The target was a DUF4258 domain-containing protein from Bacillaceae.

Target sequence: MKILQEIKKVLMGGNGYFVIGHHVKKRLLDRGYVKGDIIGVIYNGNVVEVQYDQTFKTLKYVIAGSDLDGHPMVIVVARLPQHVFKVVTVMPPLDKNRFDRCI

Starting binder: MTLEELRRFMRRNGVDMLIDEDAHEDLRERGRVSRRTAVELVERLLRDQRGAARFDAAGLPPDANDRRYLERARRAA

A model of the two together, with the target as the first chain:
């Protein structure tokens, strides 16, 4: 998928960057993840779903991959202008069914 | 620092372009981040990578997130 190449290109020295909000930082700590887990999922993962956020009028990409321990991990990134991608959600595999779309 | 300067700075320090929301707002609003902001960002990202060594050297009891990071760092070594 071409969008996955664009997302990975940001890490490989292309234009743009990733943004982690304060909310996601709290979820990482609560679930025992580190920022390196997010980087790993971007490098080794695949886009498994594309969502449209009607509130913010932007596309969101669900990326499934492996954390640094090799366990399944899912992140959701929102595409912003200028090749910026905001990490809006992280989901450990044990909490998949508890994810609330409305948060 | 402009975005290009920040990218070079972060790459030289061995960290990916993963920034917090404050730095993002500075880049959007001013086209620049301060050198202090850039240093703080790199230090936080390096801390995530080096947590095991720092906690061992400091003799501090790790919390659950620190323990997970320490275990993963030992596996990767």
């Amino acid at each position: 998928m071409k969008i996955l190449q664009e997302i990975k290109k940001v890490l490989m020295g292309g234009n743009g960057y990733f943004v982690i909000g304060h909310h996601v930082k709290k979820r990482l700590l609560d679930r025992g993840y580190v920022k390196g887990d997010i980087i790993g999922v971007i490098y080794n993962g695949n886009v498994v779903e594309v969502q449209y956020d009607q509130t913010f009028k932007t596309l969101k990409y669900v990326i499934a991959g492996s954390d640094l321990d090799g366990h399944p991990m899912v992140i959701v990134v929102a595409r912003l202008p200028q090749h910026v991608f905001k990490v809006v959600t992280v989901m450990p595999p044990l909490d998949k069914n508890r994810f609330d779309r409305c948060i | 620092m402009t975005l290009e300067e920040l990218r070079r700075f972060m790459r030289r320090n061995g960290v990916d372009m993963l920034i917090d929301e404050d730095a993002h707002e500075d880049l959007r609003e001013r086209g620049r981040v301060s050198r202090r902001t850039a240093v703080e960002l790199v230090e936080r990202l390096l801390r995530d990578q080096r947590g095991a060594a720092r906690f061992d050297a400091a003799g501090l009891p790790p919390d659950a997130n620190d323990r997970r990071y320490l275990e993963r760092a030992r596996r990767a070594a």

None of these binders was made or assayed, and all structures and binding outcomes are predictions.

Round 1 changed methionine 17 to valine in a binder loop, and the variant ranked lower than the starting design, which remained the template. Methionine had rested against target Tyr17 and shared a backbone hydrogen bond with target Phe18. With valine, the model found no reliable placement for the binder. A shorter, branched side chain may have supported that pairing poorly.

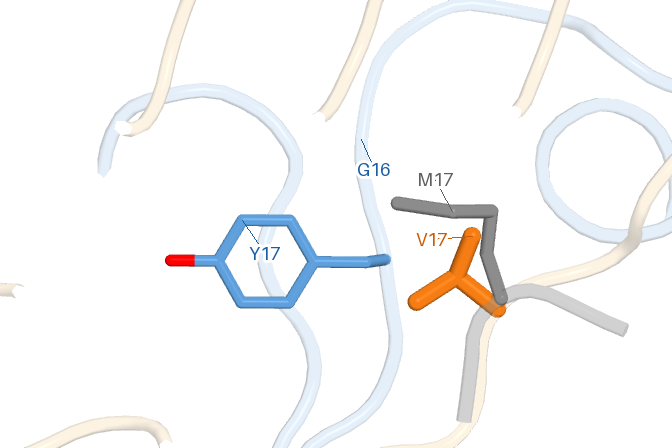
Methionine 17 to valine near target Gly16 and Tyr17, with the old side chain gray, the new one orange and target residues blue. In every panel, a dashed line is a polar contact in that particular model; the text follows the consensus of the predictions, so the two can differ.

Round 2 changed aspartate 66 to lysine in the binder's fourth helix and was predicted to improve binding. Aspartate had lacked a consistent partner. In a shifted pose, lysine formed salt bridges with target Asp37, Asp67 and Asp69, lay against Gly32 and Tyr33, and made a backbone hydrogen bond with Arg31. Positive charge apparently suited this acidic patch, and the variant became the template.

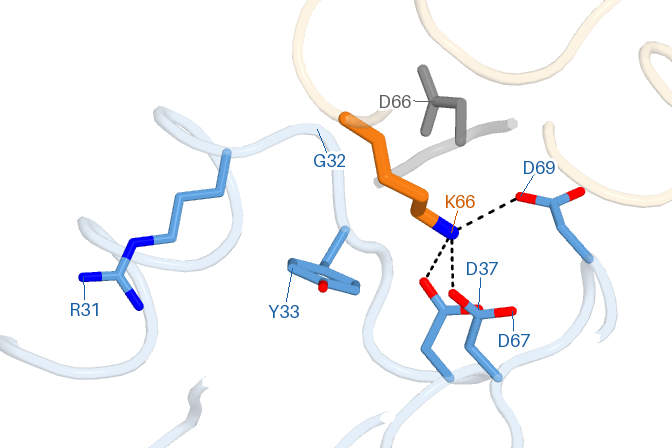
Aspartate 66 to lysine, with the old binder overlaid on the new pose, near target Asp37, Asp67 and Asp69.

In round 3, leucine 18 to glutamine in the binder's strand came out far behind in the prediction. Leucine had nestled among target Phe18, Ile20, Lys35 and Ile39, whereas the variant could not be docked with confidence. A polar amide was probably a poor match for this largely hydrophobic surface. Leucine stayed.

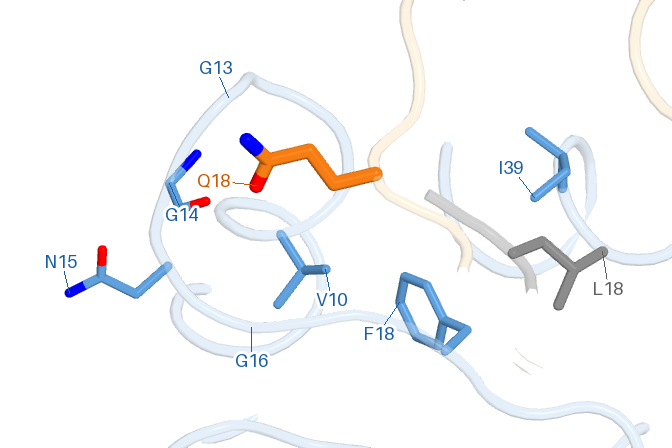
Leucine 18 to glutamine, overlaid on the earlier pose, with target Phe18 and Ile39.

Round 4, arginine 44 to glutamate in the binder's third helix, ranked higher. Arginine had placed a positive charge near target Lys25 and Lys35. Glutamate leaned on Lys35 and formed a salt bridge with it, while binder Asp20 gained one with target Lys25. The substitution likely turned repulsion into attraction, and it was carried forward.

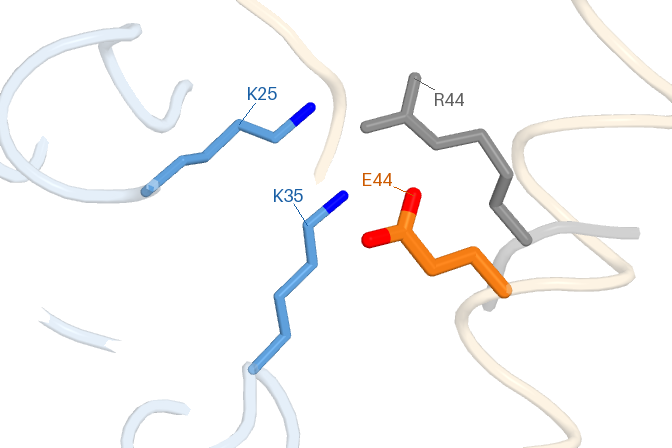
Arginine 44 to glutamate beside target Lys25 and Lys35.

Round 5 changed leucine 27 to methionine in the binder's second helix, leaving predicted binding about the same. Both side chains touched target Tyr17, suggesting that either hydrophobic residue could serve. Binder Asp20 lost its salt bridges to target Lys25 and Lys35 without an evident cost. The template kept leucine.

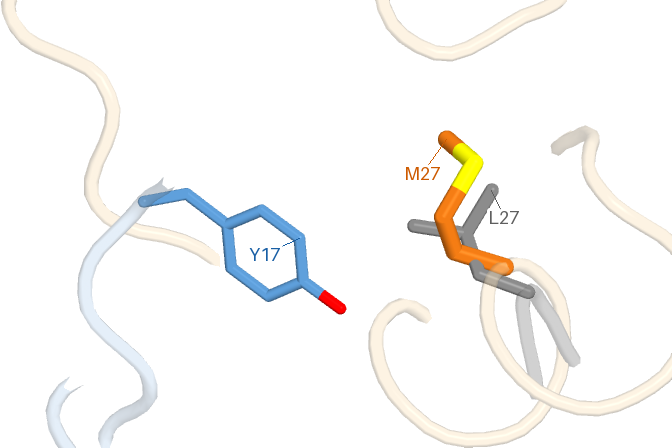
Leucine 27 to methionine beside target Tyr17.

In round 6, leucine 70 to arginine in the binder's fourth helix ranked about level with the template. Leucine's contact with target His71 gave way to salt bridges with target Asp37 and Asp69 and a hydrogen bond to the Gly32 backbone. These may have added little because binder Lys66 already engaged both aspartates. The substitution was not kept.

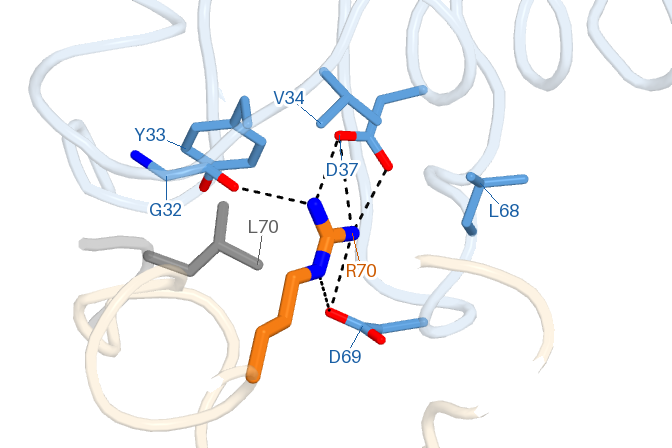
Leucine 70 to arginine, with the old binder overlaid on the new pose, near target Gly32, Asp37 and Asp69.

Round 7, aspartate 20 to leucine in the binder's strand, was predicted to impair binding severely. Aspartate had formed salt bridges with target Lys25 and Lys35, and no convincing complex emerged without it. Leucine presumably failed to complement those positive charges, and aspartate was retained.

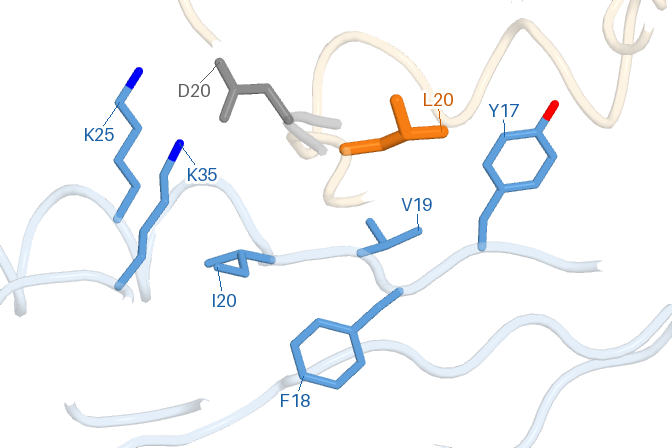
Aspartate 20 to leucine near target Ile20, Lys25 and Lys35.

Round 8 changed isoleucine 19 to methionine in the same strand, and the ranking hardly moved. Both residues lay against target Tyr17 and made backbone hydrogen bonds with target Phe18 and Ile20. That preserved pairing may have sufficed, although binder Asp20 lost both salt bridges and binder Glu21 lost its backbone bond to target Ile20. The template was unchanged.

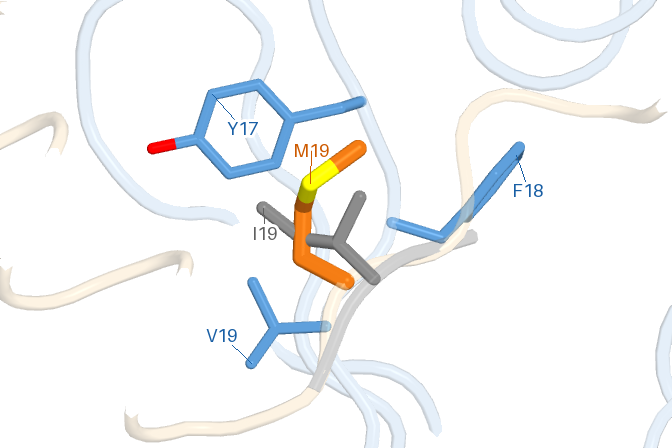
Isoleucine 19 to methionine alongside target Tyr17, Phe18 and Val19.

In round 9, histidine 24 to proline in the second helix made the binder far less likely to bind, by the model. Histidine had hydrogen-bonded to target Tyr17 and pressed against both it and Val19. The variant had no dependable pose and was dropped. Proline cannot donate a hydrogen bond and often disrupts helices, so either effect could have contributed.

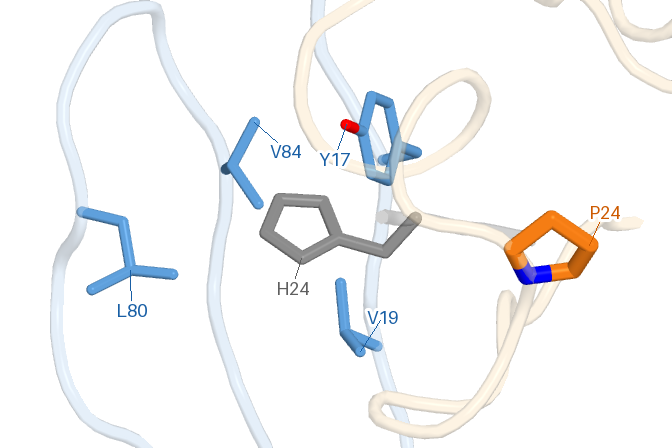
Histidine 24 to proline, overlaid on the earlier pose, with target Tyr17 and Val19.

Round 10, phenylalanine 55 to arginine in the binder's third helix, came out ahead in the prediction. Phenylalanine had made no lasting contact, while arginine reached target Asp69 in a salt bridge, a plausible source of the gain. Binder Pro62 gained a contact with target His71, and binder Lys66 and Tyr69 gained hydrogen bonds to that histidine and the target Met91 backbone, respectively. Meanwhile, binder Lys66 released target Asp37, and binder Leu70 left His71. This variant became the template.

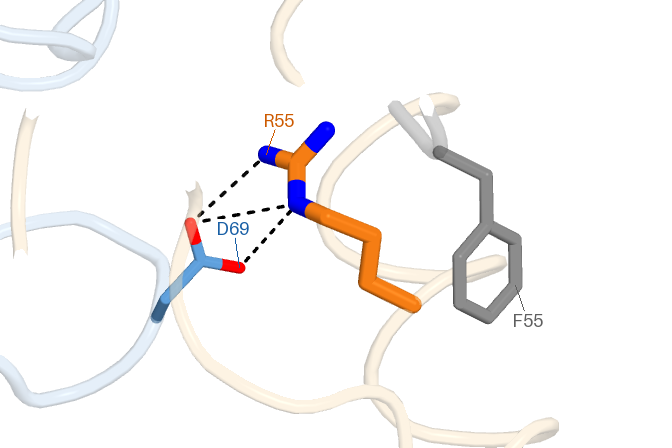
Phenylalanine 55 to arginine, with the old binder overlaid on the new pose, near target Asp69.

Round 11 changed lysine 66 to glutamate in the binder's fourth helix, and predicted binding was much weaker. Lysine had paired with target Asp67 and Asp69 and also engaged Arg31, Gly32, Tyr33 and His71. Glutamate only grazed His71, and the binder shifted, losing other contacts such as its Glu44 salt bridge to target Lys25. As in round 2, the acidic patch seemed to favor a positive partner. Lysine stayed.

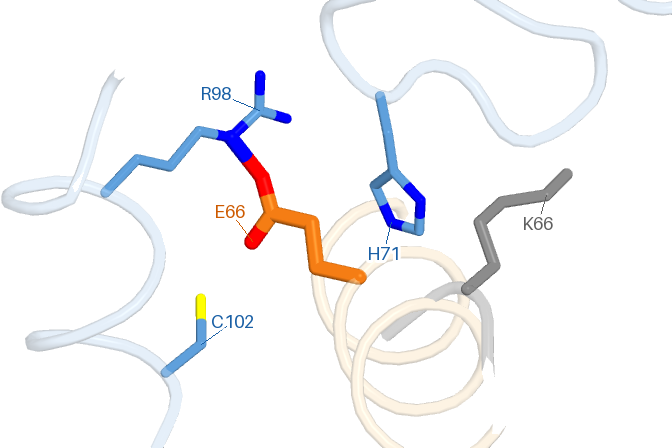
Lysine 66 to glutamate, with the old binder overlaid on the new pose, near target His71, Arg98 and Cys102.

In round 12, glutamate 21 to aspartate in the binder's second helix made little difference to the prediction. The shorter residue no longer touched target Val19 but kept the backbone bond with Ile20, the contact with Gly21 and the salt bridge with Lys86. Either acid appeared adequate, and the template kept glutamate.

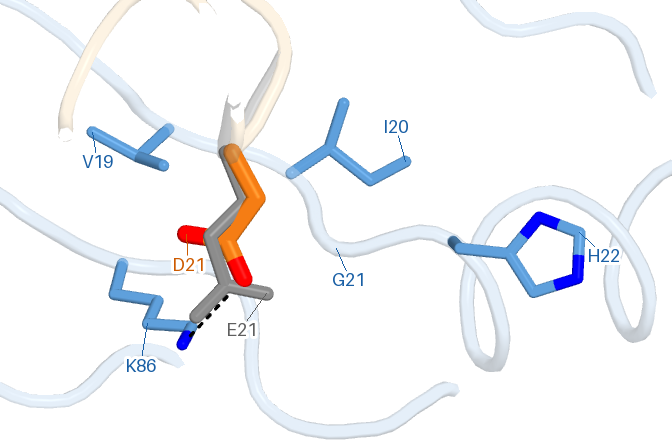
Glutamate 21 to aspartate near target Val19, Ile20, Gly21 and Lys86.

Round 13, leucine 3 to phenylalanine in the binder's first helix, ranked about the same as the template. The ring kept leucine's contact with target Tyr17 and added Asn15 and Gly16. Binder Arg7 traded its contacts with those two residues for a hydrogen bond to the target Gly13 backbone, and binder Asp16 picked up target Tyr43. Gains and losses may have canceled, and leucine remained.

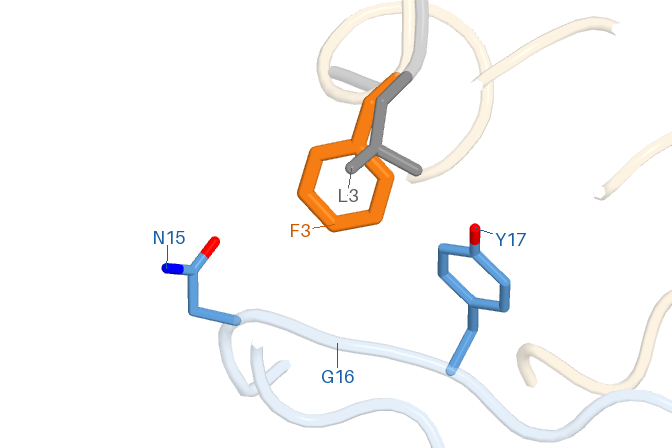
Leucine 3 to phenylalanine beside target Asn15, Gly16 and Tyr17.

Round 14 changed aspartate 48 to methionine in the binder's third helix and ranked far lower. Aspartate had touched target Val34 and Gly36 and hydrogen-bonded to the Gly36 backbone. Methionine lay against Val34 and Lys35 without that bond. Among other rearrangements, binder Lys66 lost target His71 while regaining Asp37. A short hydrogen-bond acceptor probably helped seat the helix, and aspartate was retained.

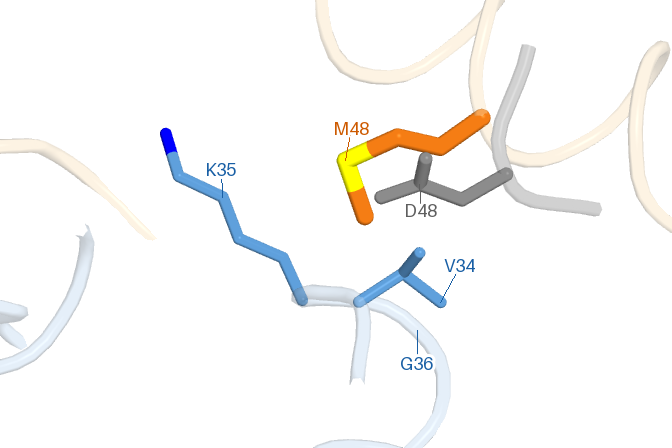
Aspartate 48 to methionine near target Val34, Lys35 and Gly36.

In round 15, leucine 70 to tyrosine in the binder's fourth helix was predicted to impair binding. In this template, leucine had rested on target Pro72, Pro93 and Ile103, whereas tyrosine met Pro92 and Leu94. Despite some gains elsewhere, binder Asp63 and Asn65 lost contact with target Gly32 and Arg31, and binder Lys66 lost its hydrogen bond to target His71. Since flexible arginine had been tolerated in an earlier template, the rigid ring may have been the difficulty. Leucine stayed.

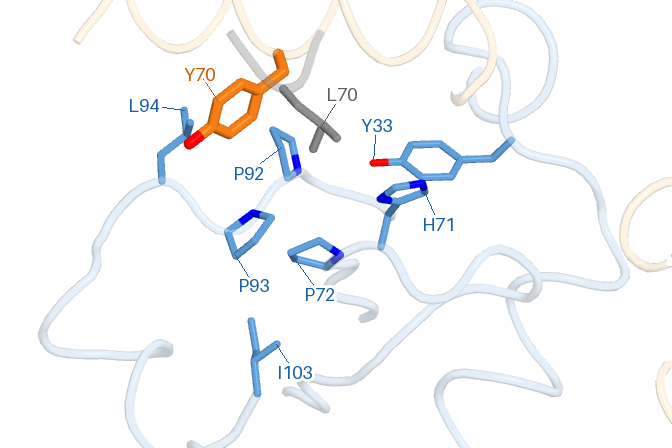
Leucine 70 to tyrosine among target Pro72, Pro92, Pro93, Leu94 and Ile103.

Round 16 repeated leucine 18 to glutamine on the current template, and it again came out far behind in the prediction. This strand leucine had contacted target Phe18, Val19, Ile20, Lys35, Ile38 and Ile39, and glutamine left the binder's position uncertain. The substitutions adopted since round 3 evidently could not make up for that hydrophobic anchor, so the template stood.

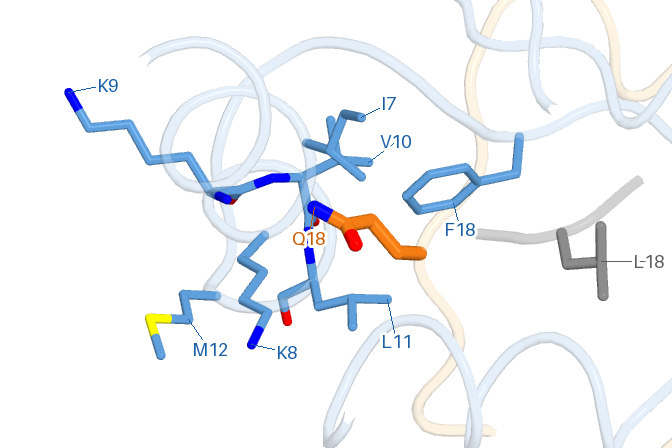
Leucine 18 to glutamine, overlaid on the earlier pose, with target Val10, Leu11 and Phe18.

Round 17 changed isoleucine 19 to leucine in the binder's strand, and predicted binding was stronger. Leucine kept the contact with target Tyr17 and the backbone bonds with Phe18 and Ile20, while binder Glu21 lost its contact with target Val19. The contacts did not explain the gain. The substitution was carried forward.

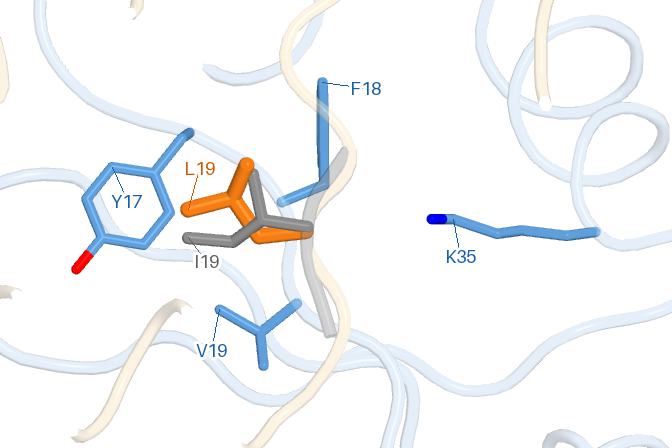
Isoleucine 19 to leucine near target Tyr17, Phe18, Val19 and Lys35.

The round 17 variant was the best overall and ranked far above the start, with a confidently predicted interface. It combined isoleucine 19 to leucine, arginine 44 to glutamate, phenylalanine 55 to arginine and aspartate 66 to lysine.

Final binder: MTLEELRRFMRRNGVDMLLDEDAHEDLRERGRVSRRTAVELVEELLRDQRGAARRDAAGLPPDANKRRYLERARRAA

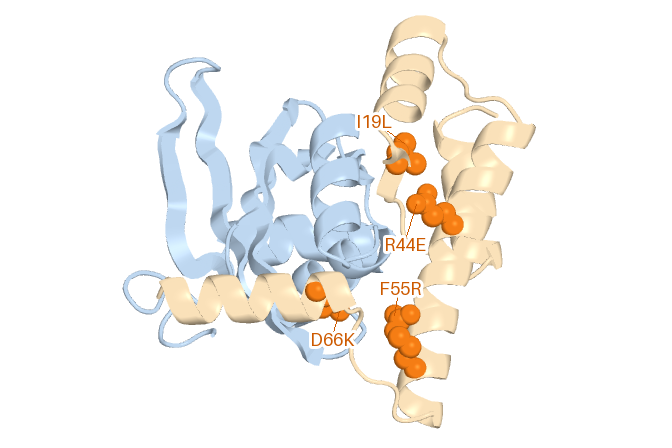
The whole final complex, with the target pale blue, the binder pale orange and side chains that differ from the start as orange spheres.

The predictions favored a binder that paired its backbone with the target strand at Phe18 and Ile20 and covered the neighboring hydrophobic surface. On the binder, this called for methionine at position 17, leucines at 18 and 19, and histidine at 24 to hydrogen-bond with target Tyr17. Around that core, complementary charges were preferred: binder Asp20 and Glu44 faced target Lys25 and Lys35, while binder Arg55 and Lys66 faced the acidic patch around target Asp69. Binder Asp48 supplied a short hydrogen-bond acceptor for the target Gly36 backbone.

Binder positions 3, 21 and 27 tolerated the chemically similar replacements tried, and position 70 accepted leucine or arginine. By the model, the binder residues to avoid were valine at 17, polar glutamine at 18, hydrophobic replacements for the aspartates at 20 and 48, proline at 24, tyrosine at 70, and a charge at 44 or 66 of the same sign as the target surface opposite.